# Mutations in a minibinder against molybdopterin-guanine dinucleotide biosynthesis protein B

The target is molybdopterin-guanine dinucleotide biosynthesis protein B from Coriobacteriia.

Target sequence: MSLTDTSIPAVAFVGRSGSGKTTLLEKLITELVSRGIKVGSVKHHSHVGFEIDYEGKDSWRHRQAGSSFVVVASPDQIAIVKKLDQELAVEEILAKMDAVDLILVEGYRHSSLPTIELFRSGNPKDVGRELGGEGNQIIAVVTDIPVIEQEARAQGIKLFKYENILEIASFIEQSFLSIMA

Starting binder: MNPYLKKANRLHREAGRYLKFLGLYFAELAADPGDKDLAQFIKAVEEEYQETVAEREENYAKYLASQ

Here is the predicted structure of the unmutated complex.
């Protein structure tokens, strides 16, 4: 225990449904892990009643019976499902995480986290949207929409394409992690 | 600026972008009228345009009510 504990850096990825957040994050986690970085992740599900475990599993049966705090433990894994009386702020969730160098957050559009915003031309929800409209601290954008590219350049915001996995991973590493020995 | 007015102004700009893209997509469809995938995509963009306009009107009404 130490009062000098440094917060684990966290980067949020936000975009409308269909923008490709999950696919991009899968590729980024794979790349970052291949570089020897221990990666944690958080995903926001914004509606009540989300179910983490499948019907019929022992943990699911415990929850259906009324357990409000279920732990499934094995020699090398732990899973926790805790019923909440109110939603936790993402900062509270991040504060409980350990044993990782970096946390990638999917969602939490209204957090104070450094944020990478996604806009995809093949997603009807994205084509008319404006970069940075929700007041997030936007540090980069991933897009193939020309008007969003223009907005990013005009604001000095780092710009990537969806296929730029190596470049995005390097940007995250350079921005949040020490790259010197 | 009033936050409802600020949001309504943003939604107004976004609605304009949806209309501009719809114009381009309809021109593309006119050149290939049998493109069912494009037609379905256009319909989905029209829905996003309508939702954007509705949200703009909602925020503008809230702005007026707050005066």
């Amino acid at each position: 225990m130490s009062l000098t504990d440094t917060s684990i850096p966290a980067v949020a990825f936000v975009g409308r449904s269909g923008s490709g957040k999950t696919t991009l994050l899968e590729k980024l986690i794979t790349e970052l892990v291949s570089r020897g970085i221990k990666v944690g992740s958080v995903k926001h599900h914004s509606h009540v009643g989300f179910e983490i475990d499948y019907e019929g599993k022992d943990s699911w049966r415990h929850r259906q019976a009324g357990s409000s705090f279920v732990v499934v433990a094995s020699p090398d894994q732990i899973a926790i499902v805790k019923k909440l009386d109110q939603e936790l702020a993402v900062e509270e969730i991040l504060a409980k995480m350990d044993a990782v160098d970096l946390i990638l957050v999917e969602g939490y559009r209204h957090s104070s986290l450094p944020t990478i915003e996604l806009f995809r031309s093949g997603n009807p929800k994205d084509v008319g949207r404006e970069l940075g409209g929700e007041g997030n601290q936007i540090i980069a954008v991933v897009t193939d929409i020309p008007v969003i590219e223009q907005e990013a350049r005009a604001q000095g915001i780092k710009l990537f394409k969806y296929e730029n996995i190596l470049e995005i991973a390097s940007f995250i590493e350079q921005s949040f992690l020490s790259i010197m020995a | 600026m009033n936050p409802y007015l600020k949001k309504a102004n943003r939604l107004h700009r976004e609605a304009g972008r949806y209309l501009k893209f719809l114009g381009l997509y309809f021109a593309e469809l006119a050149a290939d009228p049998g493109d069912k995938d494009l037609a379905q995509f256009i319909k989905a963009v029209e829905e996003e345009y309508q939702e954007t306009v509705a949200e703009r009107e909602e925020n503008y009404a809230k702005y007026l009510a707050s005066q």

All structures and binding outcomes here are computational predictions, not experimental measurements.

## R10K+F41A

In the starting binder, R10 on helix 1 forms a salt bridge with the target's E134, and F41 on helix 2 rests on the target's G122 and P124. Predicted binding is greatly reduced, and the starting design remains the current lead. No reliable pose emerges. Losing the ring probably uncovers P124, though lysine may also replace arginine poorly.

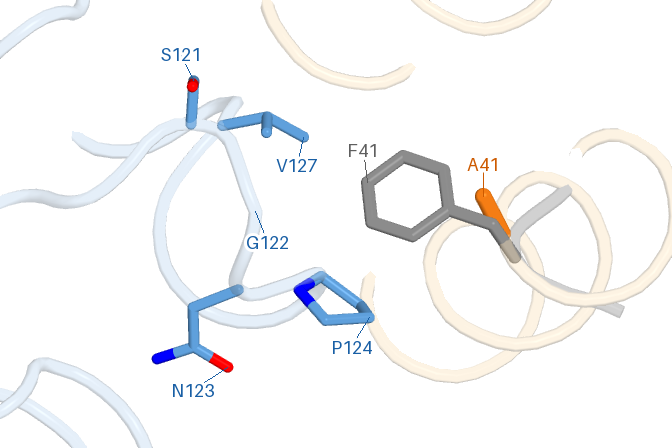
F41A superimposed on the earlier pose near target G122 and P124, with the old side chain gray, the new one orange and target residues blue. These views use one predicted model apiece and draw its polar contacts as dashes; some don't hold up in repeat predictions, and the text doesn't count them.

## Y18H+A44M

Binder Y18 lies against the target's V127 and G128 and hydrogen-bonds to R129 and the K125 backbone, while binder A44 touches target P124. The mutant comes out behind in the prediction. H18 keeps G128 and bonds to the V127 backbone but loses K125 and R129; M44 still touches P124. The smaller, more polar ring may cover this patch less well.

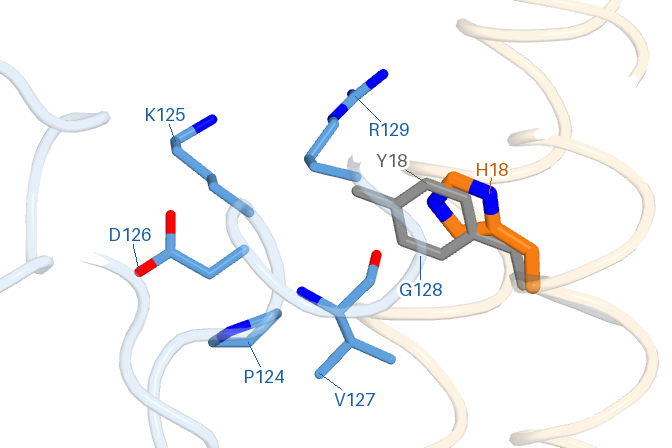
Y18H beside target K125, V127, G128 and R129.

## Y18F+V53K

This mutant removes the hydrogen-bonding hydroxyl of binder Y18 and changes V53, which has no stable target contact. Predicted binding is improved, and it becomes the current lead. F18 packs against target V127, G128 and R129, suggesting that the ring matters more than the hydroxyl. K53 makes no lasting contact, but an indirect contribution cannot be excluded.

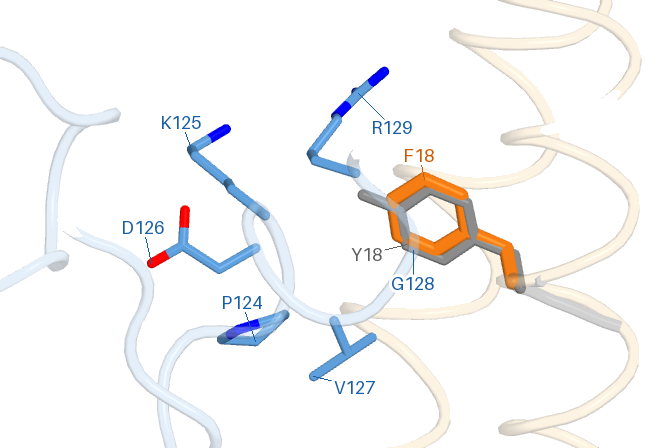
Y18F beside target V127, G128 and R129.

## L11E+E48K

Binder L11 grazes the target's R129, and binder E48 forms salt bridges with target K125 and R129. The prediction puts this mutant far below the current lead, without a dependable pose. Placing lysine between positively charged partners probably turns attraction into repulsion.

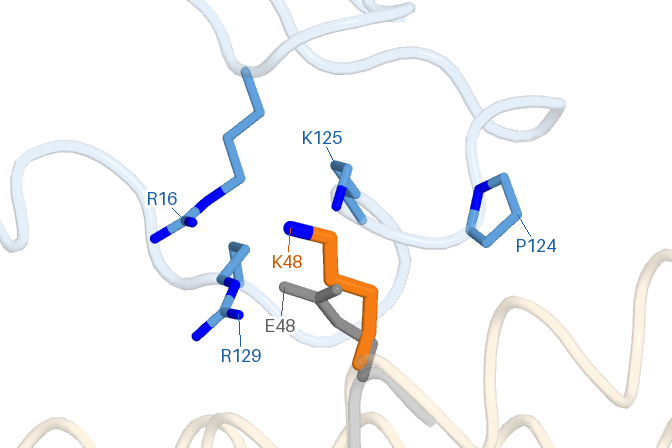
E48K overlaid on the earlier pose near target R16, K125 and R129.

## R13V+R17Y

Binder R13 pairs with the target's E130. Binder R17 pairs with target E151, bonds to the R129 backbone and lies along G128, E130 and V147. Predicted binding is much weaker, and the placement is uncertain. Neither replacement carries a charge, so the loss of both salt bridges is a plausible cause.

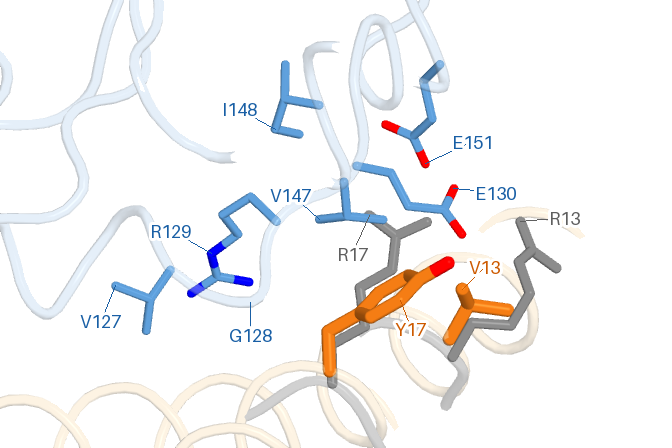
R13V and R17Y superimposed on the earlier pose near target E130, V147 and E151.

## F21G+E51K

On the binder, F21 contacts the target's V127, whereas E51 has no persistent partner. The mutant falls far behind in the prediction and yields no trustworthy pose. Glycine removes the side chain and may loosen helix 1, although the charge reversal at position 51 could also be responsible.

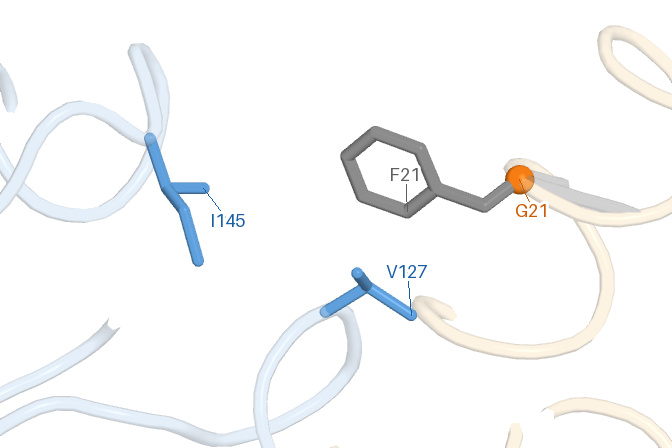
F21G overlaid on the earlier pose near target V127 and I145.

## R17N+E48R

Binder R17 reaches the target's E151, and binder E48 pairs with target K125 and R129. Predicted binding drops sharply, leaving no credible pose. Asparagine is neutral and probably too short to do R17's job, while arginine at 48 would face like charges.

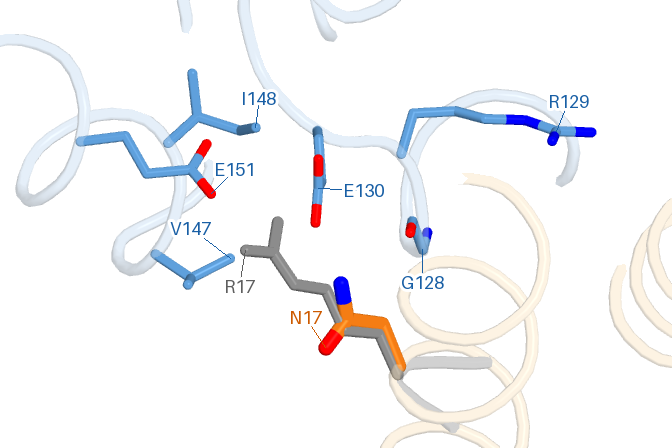
R17N placed on the earlier pose near target R129, E130 and E151.

## E14R+Y25F

Binder E14 forms a salt bridge with the target's R129 and bonds to the E130 backbone; binder Y25 only brushes target V127. Predicted binding is weaker. F25 packs on V127, and R14 pairs with target E130 but sits near the like-charged R129. The binder's R13 loses E130, and its E48 and T52 lose their bonds to R129. The new pairing apparently comes at the expense of a wider network.

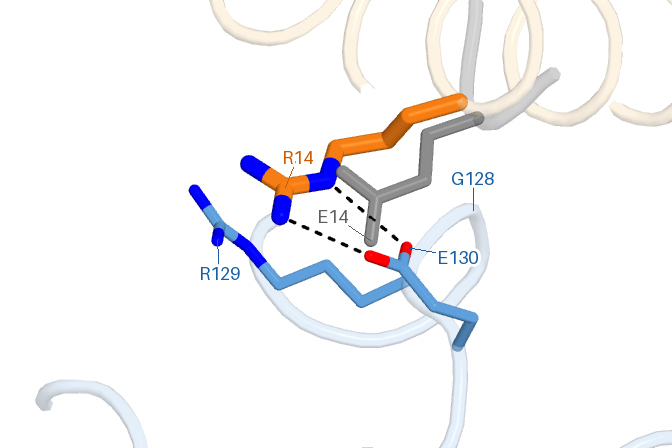
E14R beside target G128, R129 and E130.

## L11E+R13M

Binder L11 has marginal contact with target R129, and binder R13 is salt-bridged to target E130. The mutant scores below the current lead in the prediction. E11 finds no stable partner and M13 only skims E130, so the missing bridge may explain the decline. L11E+E48K fares considerably worse, which points to E48K as the main liability in that pair.

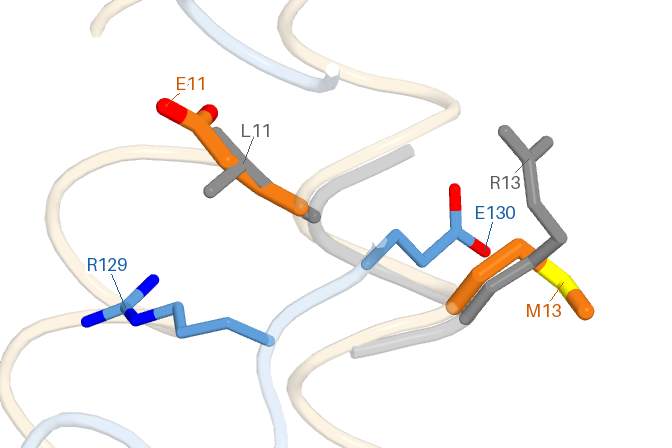
L11E and R13M near target R129 and E130.

## E14V+E48R

The binder's E14 and E48 both pair with target R129, and E48 also engages K125. Predicted binding is severely reduced, with no well-defined pose. Removing both acids and adding a positive charge probably leaves R129 without a reason to settle against the binder.

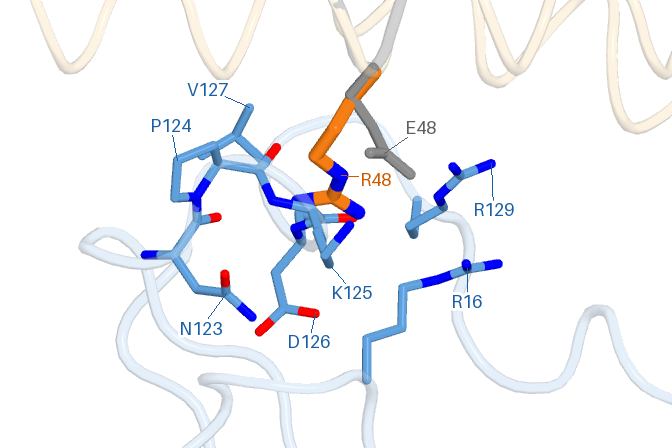
E48R superimposed on the earlier pose near target R16, K125 and R129.

## F21A+L64K

Binder F21 rests on the target's V127, while L64 makes no sustained target contact. This mutant comes out ahead in the prediction and becomes the current lead, retaining Y18F+V53K. A21 hardly reaches V127, but binder Y25 now packs against it; K64 has no steady partner. The ring at 21 is thus dispensable, and alanine may support the helix better than glycine. The contacts do not establish which mutation brings the gain.

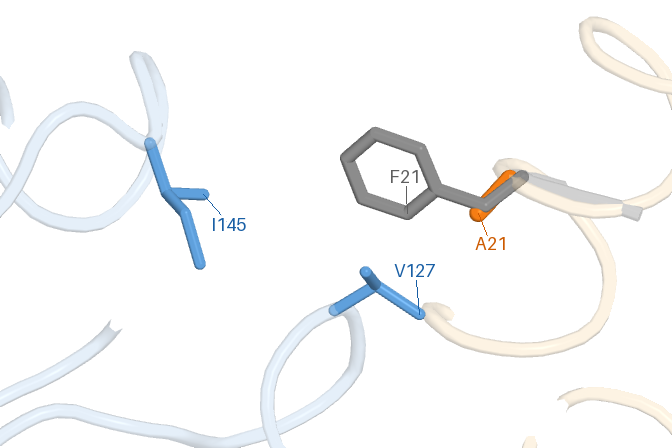
F21A near target V127 and I145.

## F18L+A44Y

Binder F18 covers the target's K125, V127, G128 and R129, and binder A44 meets target P124. Predicted binding is far weaker, and no pose is convincing. Leucine lacks the flat face that seems to suit the backbone around G128, and tyrosine may crowd P124.

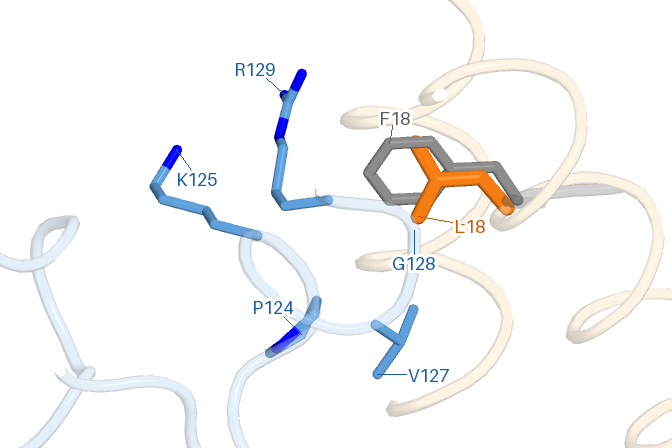
F18L overlaid on the earlier pose near target K125, V127, G128 and R129.

## R10E+E14Y

Binder R10 pairs with target E134 and bonds to the G133 backbone, while binder E14 engages target R129 and the E130 backbone. The mutant scores far below the current lead in the prediction. E10 faces the like-charged E134, and Y14 merely packs on R129 and E130. Binder E48 gains contact with target P124 but loses its bridges to R16 and R129, and binder F18 also loses R129. Broken charge pairing is the likely cause.

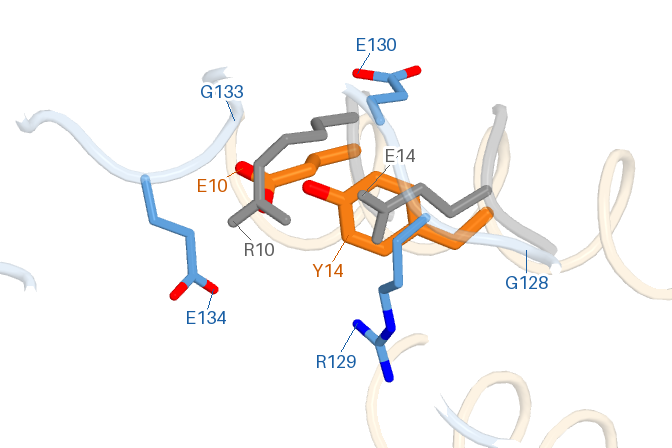
R10E and E14Y beside target R129, E130, G133 and E134.

## A21V+A44L

Binder A21 lightly touches the target's V127, and binder A44 sits against target P124. Predicted binding is essentially unchanged, so the current lead stays. V21 packs on V127 and L44 on P124, while binder R10 loses contact with target G133. Moderate extra bulk appears tolerated here without a net benefit.

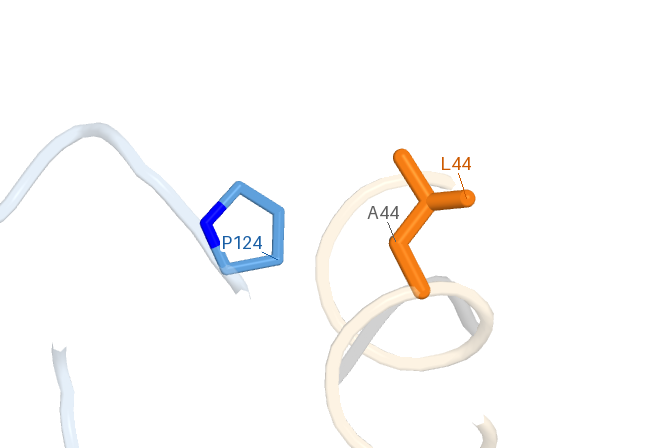
A44L beside target P124.

## F18D+E48Y

Binder F18 lies across the target's V127 and G128, and binder E48 bridges to target R16, K125 and R129. Predicted binding is greatly reduced, and the binder cannot be placed with confidence. Aspartate probably suits the packing site poorly, while tyrosine removes the charge that complements the basic cluster.

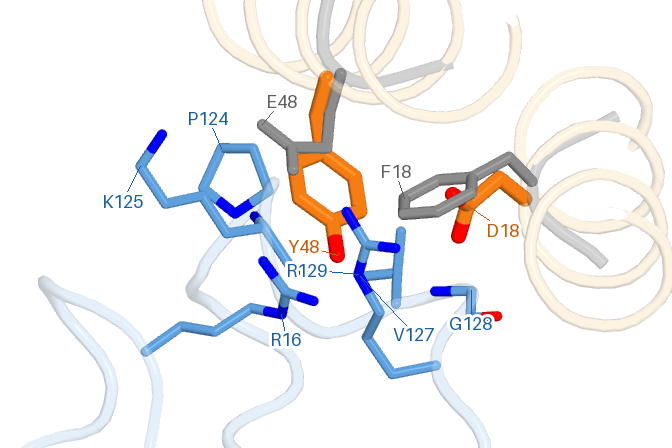
F18D and E48Y superimposed on the earlier pose near target R16, K125, V127 and R129.

## The resulting design and what the predictions favor

The best design carries Y18F+F21A+V53K+L64K. It scores far above the starting binder in the prediction and has a confidently modelled interface.

Final sequence: MNPYLKKANRLHREAGRFLKALGLYFAELAADPGDKDLAQFIKAVEEEYQETKAEREENYAKYKASQ

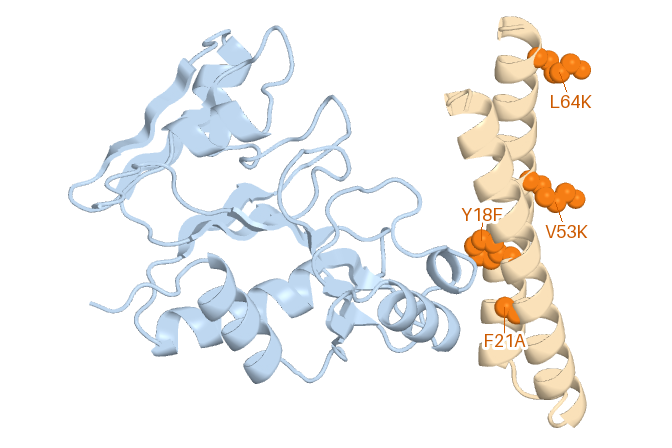
The final complex, with the target pale blue, the binder pale orange and side chains that differ from the start as orange spheres.

The predictions favor a binder that matches the charges around the target's P124 to E134 stretch and covers its small nonpolar patch. Because every mutant changes two positions, these preferences remain inferences.

Glutamates at binder positions 14 and 48 hold target R129, with E48 also reaching R16 and K125, and binder T52 adding a hydrogen bond to R129. Arginines at binder positions 10, 13 and 17 complement target E134, E130 and E151, respectively. Every mutant that replaces one of these glutamates or arginines has weaker predicted binding, so neutralizing or reversing them is best avoided.

For packing, the predictions favor phenylalanine at binder position 18, over target V127 and G128, rather than histidine, leucine or aspartate. Binder Y25 and V45 also cover V127, while F41, A44 and V45 surround target P124, where the ring of F41 seems worth keeping. Position 21 accepts alanine or valine, and position 44 alanine or leucine. Glycine at 21 and methionine or tyrosine at 44 appear only in mutants predicted to bind less well. The lysines at 53 and 64 accompany predicted gains but make no steady contact with the target.